# Substitutions in a minibinder against a Burkholderiales thioredoxin domain-containing protein

The target is a thioredoxin domain-containing protein from Burkholderiales.

Target sequence: MASQPASRHAPRPVSGPTSGPDSMDRRAWCRAAAALAMGAPLAAANAAGGARNMPALGEPLTLPDVPLLDGGTFRAAQAQGQVLVVYWWASWCPFCAQVTPSIQKLWRDHRAQGLQVLGLSIDQDIAAAKTYRAEHGYDFPSGWVSPALNASLPKPKGLPVTLARDRQGKVAALELGQLFPEDVEQLARFLRA

Starting minibinder sequence: MSEIYEEIWSRALRMARGLSSKEERRRLFELMAENEDDDFVRFVERQYREHPGERPQHRPFSQ

This is the structural model for those sequences.
Amino acid sequence: MASQPASRHAPRPVSGPTSGPDSMDRRAWCRAAAALAMGAPLAAANAAGGARNMPALGEPLTLPDVPLLDGGTFRAAQAQGQVLVVYWWASWCPFCAQVTPSIQKLWRDHRAQGLQVLGLSIDQDIAAAKTYRAEHGYDFPSGWVSPALNASLPKPKGLPVTLARDRQGKVAALELGQLFPEDVEQLARFLRA
Amino acid sequence: MSEIYEEIWSRALRMARGLSSKEERRRLFELMAENEDDDFVRFVERQYREHPGERPQHRPFSQ
Repeated sequence: MASQPASRHAPRPVSGPTSGPDSMDRRAWCRAAAALAMGAPLAAANAAGGARNMPALGEPLTLPDVPLLDGGTFRAAQAQGQVLVVYWWASWCPFCAQVTPSIQKLWRDHRAQGLQVLGLSIDQDIAAAKTYRAEHGYDFPSGWVSPALNASLPKPKGLPVTLARDRQGKVAALELGQLFPEDVEQLARFLRA
Repeated sequence: MSEIYEEIWSRALRMARGLSSKEERRRLFELMAENEDDDFVRFVERQYREHPGERPQHRPFSQ
């Protein structure tokens, strides 16, 4: 038997992104760009769509520390080994009213078993984001997409967007738009992977 | 006021009432992704202000 499958250099190492660059880390990104159904010239190059700029399934996702809207800091090191659900939202988003309650419940029900939530508001007005959370009793951890964060983890176009990172730090799910409560609850399945 | 913003808003209200299919949800996400700008945000905020009874309820989508 070969001592190592070719996958040692595949996009599934347990460690972070210190692996040398290879086409596998960019392959989902490249396929996403190519799969934009580019019947029109250069349209995909000028359009920032939701999934096109999101991390690809199976790729490692590294986050910086993120200041939280309600005070405190999401510490990336403390999320290692946890299932991390990243949830992009905005106070003006009409669709978020139906998904955010399920995100809140997911976090409250599973945080003791190692499920962490990081919301990321794309509101330009941070005060609106804070007021929205207070008005609706949302207390899952949430920051916002600052210019610095946007540089390393660009905000999506279109909301809401829900991403799950498994305990090994790899993107395990990416959901665009409205989700049923059972779709959100199913993200807890990664606690047992 | 753009006809596309009105279309997005109309679809959002249908979704809030649980009247949307999987295909409609995907289409709405695509429309929002293509048209989300400052004018759209201002349009939505005006709808909430002028039509407070149409603001989506904060309850999980069912069915």

All structures here are modelled, and every binding outcome is a prediction drawn from them rather than a measurement.

## 1. F29Y/V41F

In the F29Y/V41F variant, the predicted interaction with the target is weakened. In the starting design, F29 of binder helix 2 rests against target G50, G158, L159, V161, L176 and G177, while V41 of helix 3 meets target W92. The variant cannot be placed reliably on the target. A polar hydroxyl at position 29 or a bulky ring at 41 could be responsible, but the pair cannot tell us which. The starting design remains the running best.

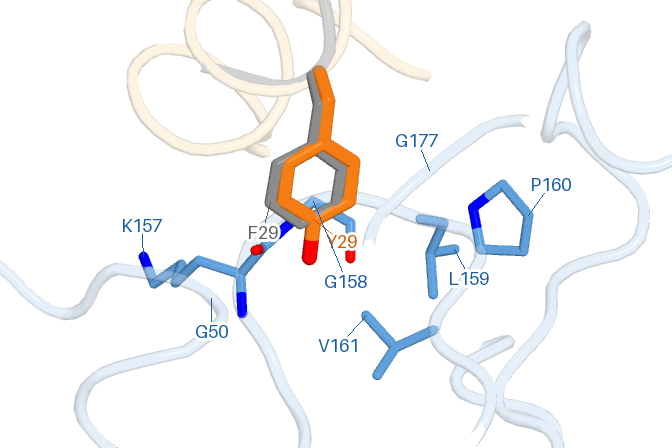
F29Y, with the variant overlaid on the earlier pose, shows the old side chain in gray, the new one in orange and target residues including G158, L159 and V161 in blue. Each close-up shows one of several predicted models, with close polar atoms joined by dashes; some don't hold up in repeat predictions, and the text doesn't count them.

## 2. S62R

Following S62R, predicted binding to the target is enhanced. S62, in the binder's C-terminal loop, only grazes target F180, whereas the longer arginine lies against it. Arginine's aliphatic stem and flat guanidinium group both suit an aromatic surface, which may explain the gain. The binder also shifts, so that its H58 gains a hydrogen bond to target Y132 and its P60 leaves target P181. S62R is carried forward.

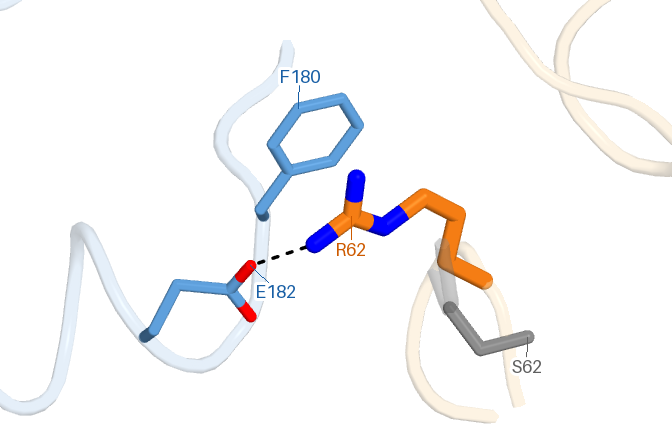
S62R is shown beside target F180 and E182, with the earlier binder overlaid on the variant's pose.

## 3. F29Y

Predicted binding with F29Y alone worsens sharply. The binder's phenylalanine sits against target G158, L159, V161, L176 and G177, and with tyrosine no dependable binding arrangement emerges. The residues differ only by a hydroxyl, so this patch of glycines and aliphatic side chains probably lacks either the room or a hydrogen-bonding partner for it. F29 stays.

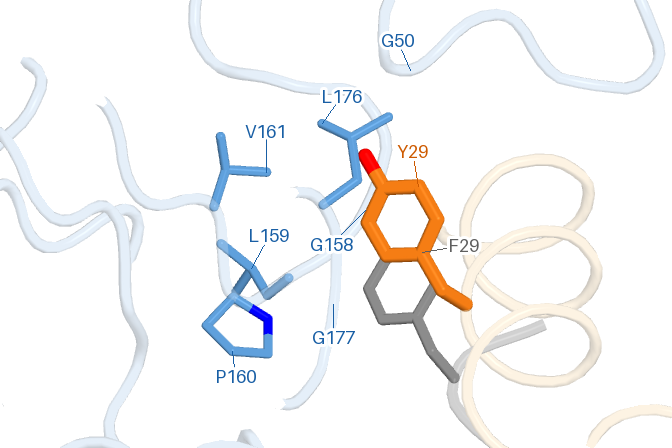
F29Y is shown among target residues including G158, L159, V161 and L176.

## 4. K22R

The next substitution is K22R, and predicted binding holds about level. K22, in binder helix 2, has no consistent contact with the target. Arginine reaches target F180 and forms a salt bridge with target D183 as the binder repositions. These contacts bring no clear benefit, perhaps because an exposed ion pair does little more than replace interactions with water. The running best is unchanged.

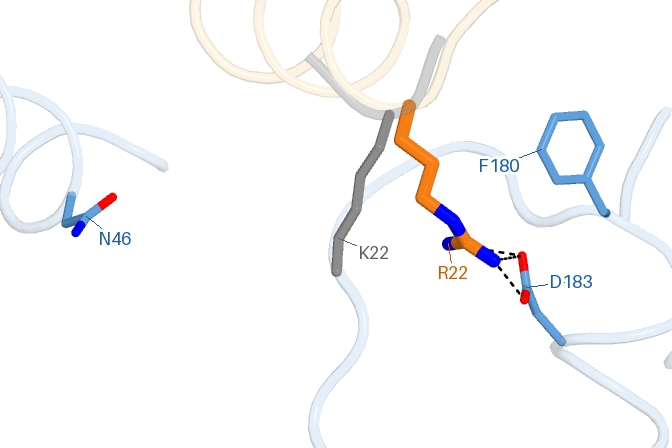
K22R is shown with target N46, F180 and D183.

## 5. F40M

The F40M change seems to hurt predicted binding. F40, in binder helix 3, only brushes target W92, and the flexible methionine makes fuller contact. However, the binder moves. Its M15 gains contact with target P94, and its R25 and F29 with target F95, but R25 loses both target F180 and a hydrogen bond to the target's Q178 backbone, and F29 leaves target V161. These losses may outweigh the local gain. F40 is retained.

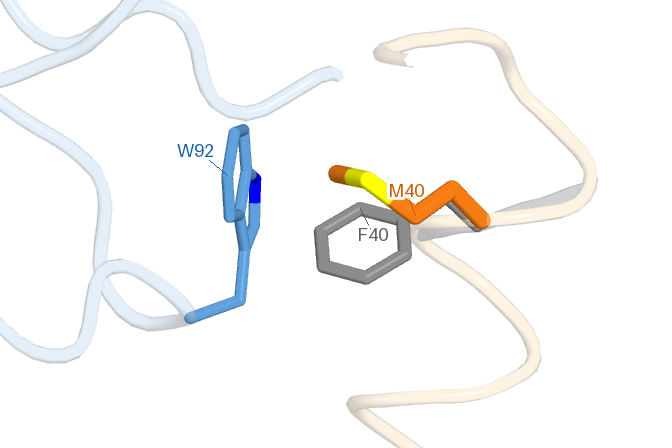
F40M is shown against target W92, with the earlier binder overlaid on the variant's pose.

## 6. A12S/F29Y

Judged against the running best, the A12S/F29Y variant's predicted hold on the target is much looser. A12, in binder helix 1, contacts the nonpolar target residues P94 and F95, while binder F29 occupies the patch around target L159 and L176. With a hydroxyl added at each position, the model finds no convincing placement. F29Y alone already causes a large decline, so the effect of A12S cannot be read from this result. Neither substitution is kept.

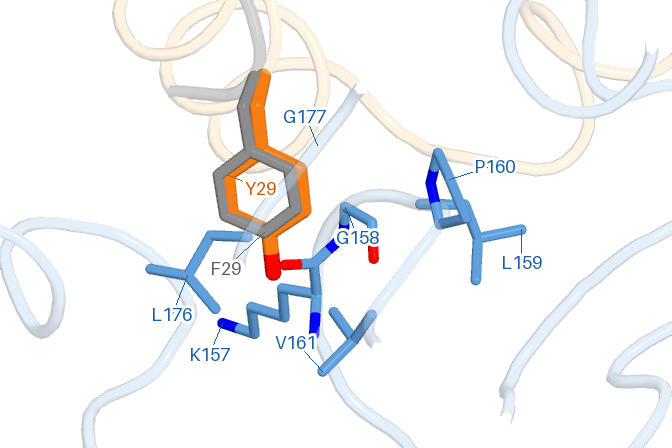
F29Y is shown near target G158, L159, V161 and L176, with the variant overlaid on the earlier pose.

## 7. E36D

In the E36D variant, the predicted interaction is greatly weakened. E36, in the loop between binder helices 2 and 3, leans on target W92 and hydrogen-bonds to the backbone of target G158. Aspartate leaves the binding geometry uncertain. It keeps the charge but is one methylene shorter, so it may be unable to reach that backbone. Even a conservative substitution can be costly when an interaction depends on length. E36 stays.

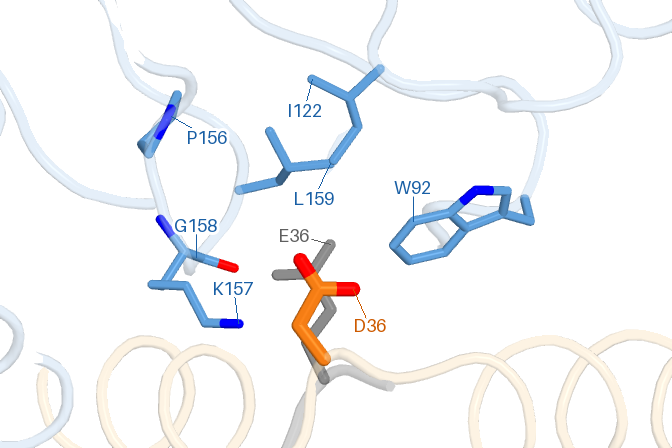
E36D is shown with target residues including W92, K157 and G158.

## 8. R25N

Following R25N, predicted binding is essentially unaltered. R25, in binder helix 2, touches target Q178 and F180 and hydrogen-bonds to the Q178 backbone. The shorter asparagine keeps only the contact with Q178. As the binder resettles, its M15, K22 and M32 meet target Q178, F180 and L159, respectively, while its H58 loses the hydrogen bond to target Y132. Gains and losses appear to cancel, and the running best keeps R25.

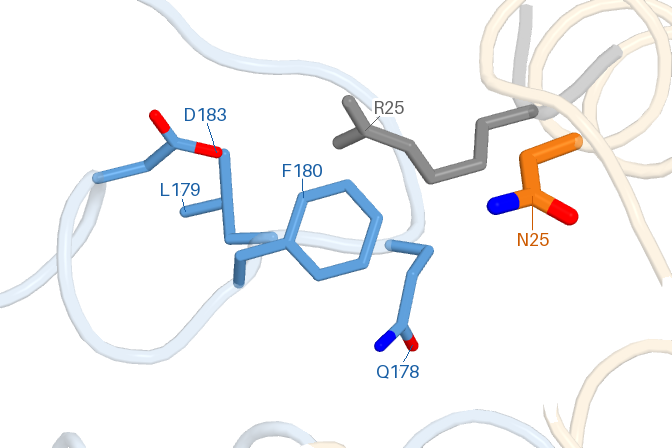
R25N is shown beside target Q178, L179, F180 and D183.

## 9. K22R/H58P

Predicted binding with K22R/H58P improves. Where binder K22 has no lasting contact, arginine meets target F180 and forms salt bridges with target E182 and D183. In the binder's C-terminal loop, H58 touches target A97 and hydrogen-bonds to target Y132, H136 and Y138. Proline gives these up and rests against target P101. The binder shifts, bringing its I8, M15 and M32 against target F95, Q178 and L159, respectively.

Proline restricts the backbone and may steady the loop in a favorable shape. Since K22R alone makes little difference, the gain likely needs H58P, though it may depend on the combination. Both substitutions join S62R in the running best.

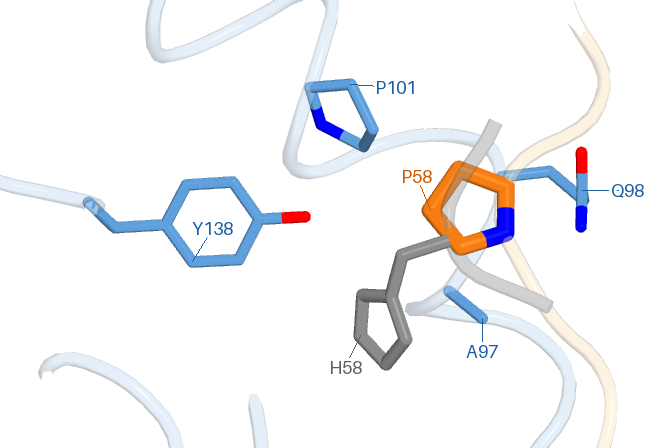
H58P is shown near target A97, Q98, P101 and Y138, with the earlier binder overlaid on the variant's pose.

## 10. E36V

With E36V, the consequence for predicted binding is a steep decline. Binder E36 still contacts target W92 and the G158 backbone in the running best, but the valine variant has no well-defined position on the target. Valine is short, branched and unable to hydrogen-bond through its side chain. Together with E36D, this suggests that the site needs both reach and a polar tip. Glutamate is retained.

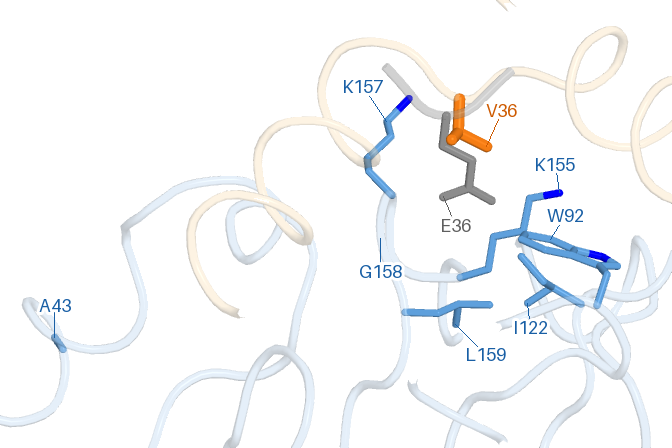
E36V is shown among target residues including W92, I122, K155 and G158.

## 11. P56R

The P56R change seems to hurt predicted binding severely. P56, in the binder's C-terminal loop, lies against target P94, and with arginine the model cannot settle on a bound arrangement. A compact nonpolar ring gives way to a long, charged chain, which probably both spoils the fit and loosens the loop. P56 stays.

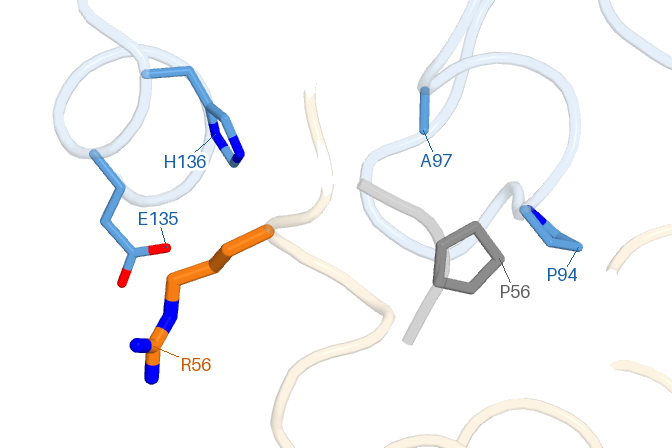
P56R is shown near target P94, A97, E135 and H136, with the variant overlaid on the earlier pose.

## 12. E30Y

Compared with the running best, the E30Y variant's predicted hold is far looser. E30, in binder helix 2, makes no regular contact with the target, whereas tyrosine reaches target L176. The binder shifts, and helix 1 changes partners. Its W9, L13 and A16 meet target W92, P94 and F95, respectively, while its I8 leaves F95 and its A12 leaves both P94 and F95. Accommodating the ring may push the binder into a poorer overall fit. E30Y is set aside.

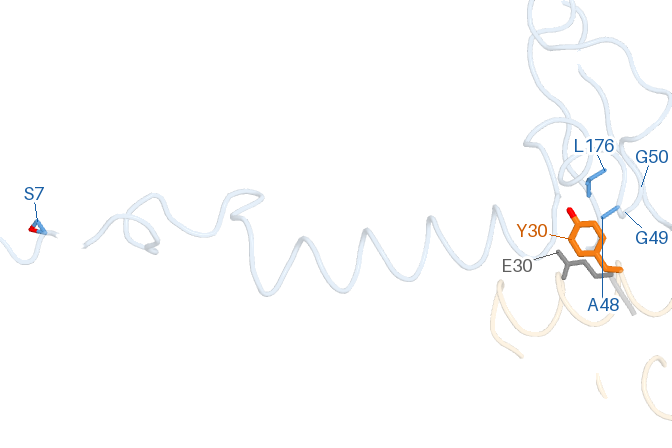
E30Y is shown beside target residues including G49, G50 and L176.

## 13. R59H

In the R59H variant, the predicted interaction is markedly weakened. R59, in the binder's C-terminal loop, makes only a glancing contact with target Q98, yet with histidine the complex cannot be modelled with confidence. So slight a contact does not explain so large a loss. R59 is kept.

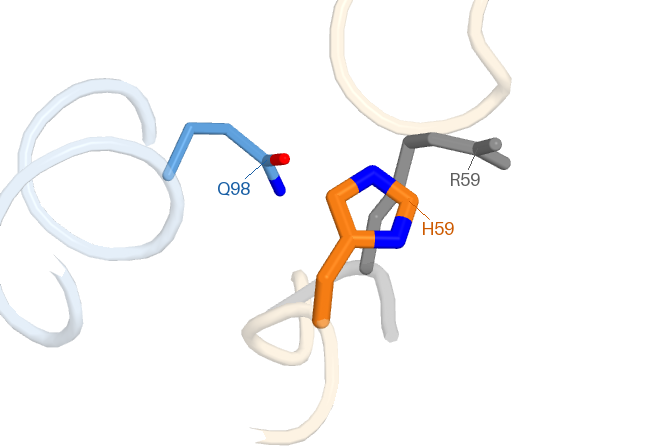
R59H is shown next to target Q98.

## 14. V44M

Following V44M, predicted binding is strongly enhanced. V44, in binder helix 3, hardly reaches target W92 and P94. The longer, unbranched methionine settles against W92, plausibly filling space beside the indole ring that valine leaves open.

The binder also repositions. Its M15 and M32 gain contact with target P94, and its F29 with target F95, while its I8 and A12 leave F95 and its W9 leaves P94. Methionine at binder position 40 also meets W92 but lowers predicted binding, so the direction of approach and the accompanying shift seem to matter. V44M is carried forward.

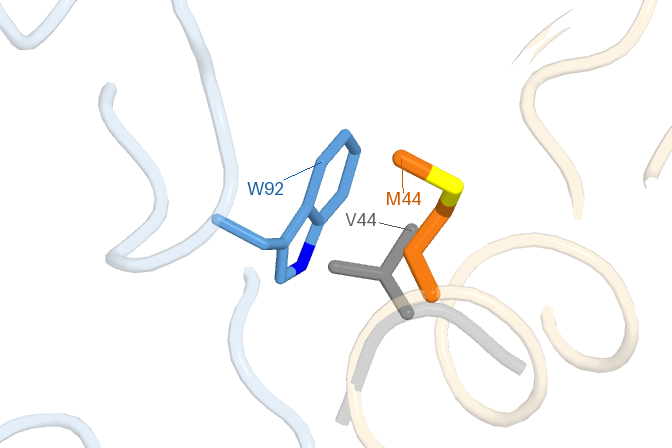
V44M is shown against target W92, with the earlier binder overlaid on the variant's pose.

## 15. A12H

Predicted binding with A12H worsens. Binder A12 now only skims target P94. Histidine makes fuller contact with it and hydrogen-bonds to the backbone of target W92, but the binder's C-terminal loop changes partners. Binder Q57 loses its hydrogen bonds to target Q98 and H136, binder R59 trades a backbone hydrogen bond to Q98 for one to target A97, and binder P58 gains target Y138. The disturbance to the loop may cost more than histidine contributes. A12 stays.

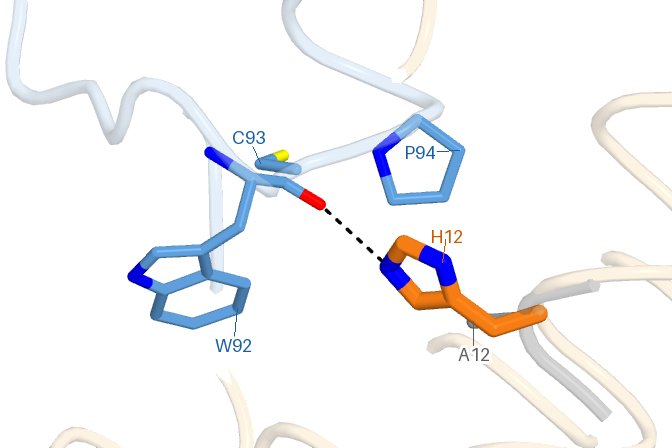
A12H is shown beside target W92, C93 and P94.

## The final design

The best design overall is the variant from trial 14, K22R/V44M/H58P/S62R. It is predicted to bind far better than the starting design, and its interface is modelled with confidence.

Final minibinder sequence: MSEIYEEIWSRALRMARGLSSREERRRLFELMAENEDDDFVRFMERQYREHPGERPQPRPFRQ

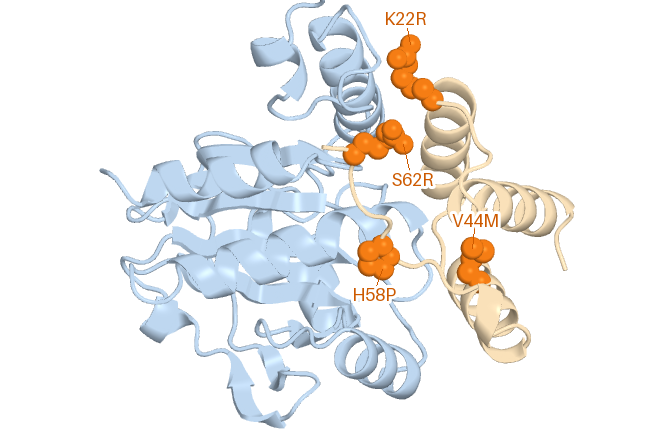
The whole final complex is shown with the target in pale blue, the binder in pale orange and the side chains that differ from the start as orange spheres.

## What this target wants from a binder

The predictions favor a nonpolar core around target W92, P94 and F95. Binder M15, L28, F29 and M32 cover F95, with M15 and M32 also meeting P94. Binder M32, F40, V41, M44 and Y48 surround W92, and the long, flexible methionine at position 44 gives the largest predicted gain. At position 29, beside target G158, L176 and G177, phenylalanine is strongly preferred to tyrosine.

Polar contacts border this core. Binder position 36 favors glutamate, which in the final model hydrogen-bonds to the target's G158 backbone and forms a salt bridge with target K155. Binder D38, E45 and R49 engage target Q124 and D125, though no variant tests them.

In the binder's C-terminal loop, the predictions favor proline at 56, against target W92, C93 and P94, and arginine at 59. Proline at 58, against target P101 and H136, is favored in combination with R22. Arginine at 62 helps when introduced, although neither it nor R22 is among the final interface contacts.

The models argue against a hydroxyl on the binder's ring at 29, shorter side chains at 36, methionine at 40, arginine at 56, and histidine at 12 or 59, as well as tyrosine at 30. A new contact is favored only when the rest of the interface still fits well around it.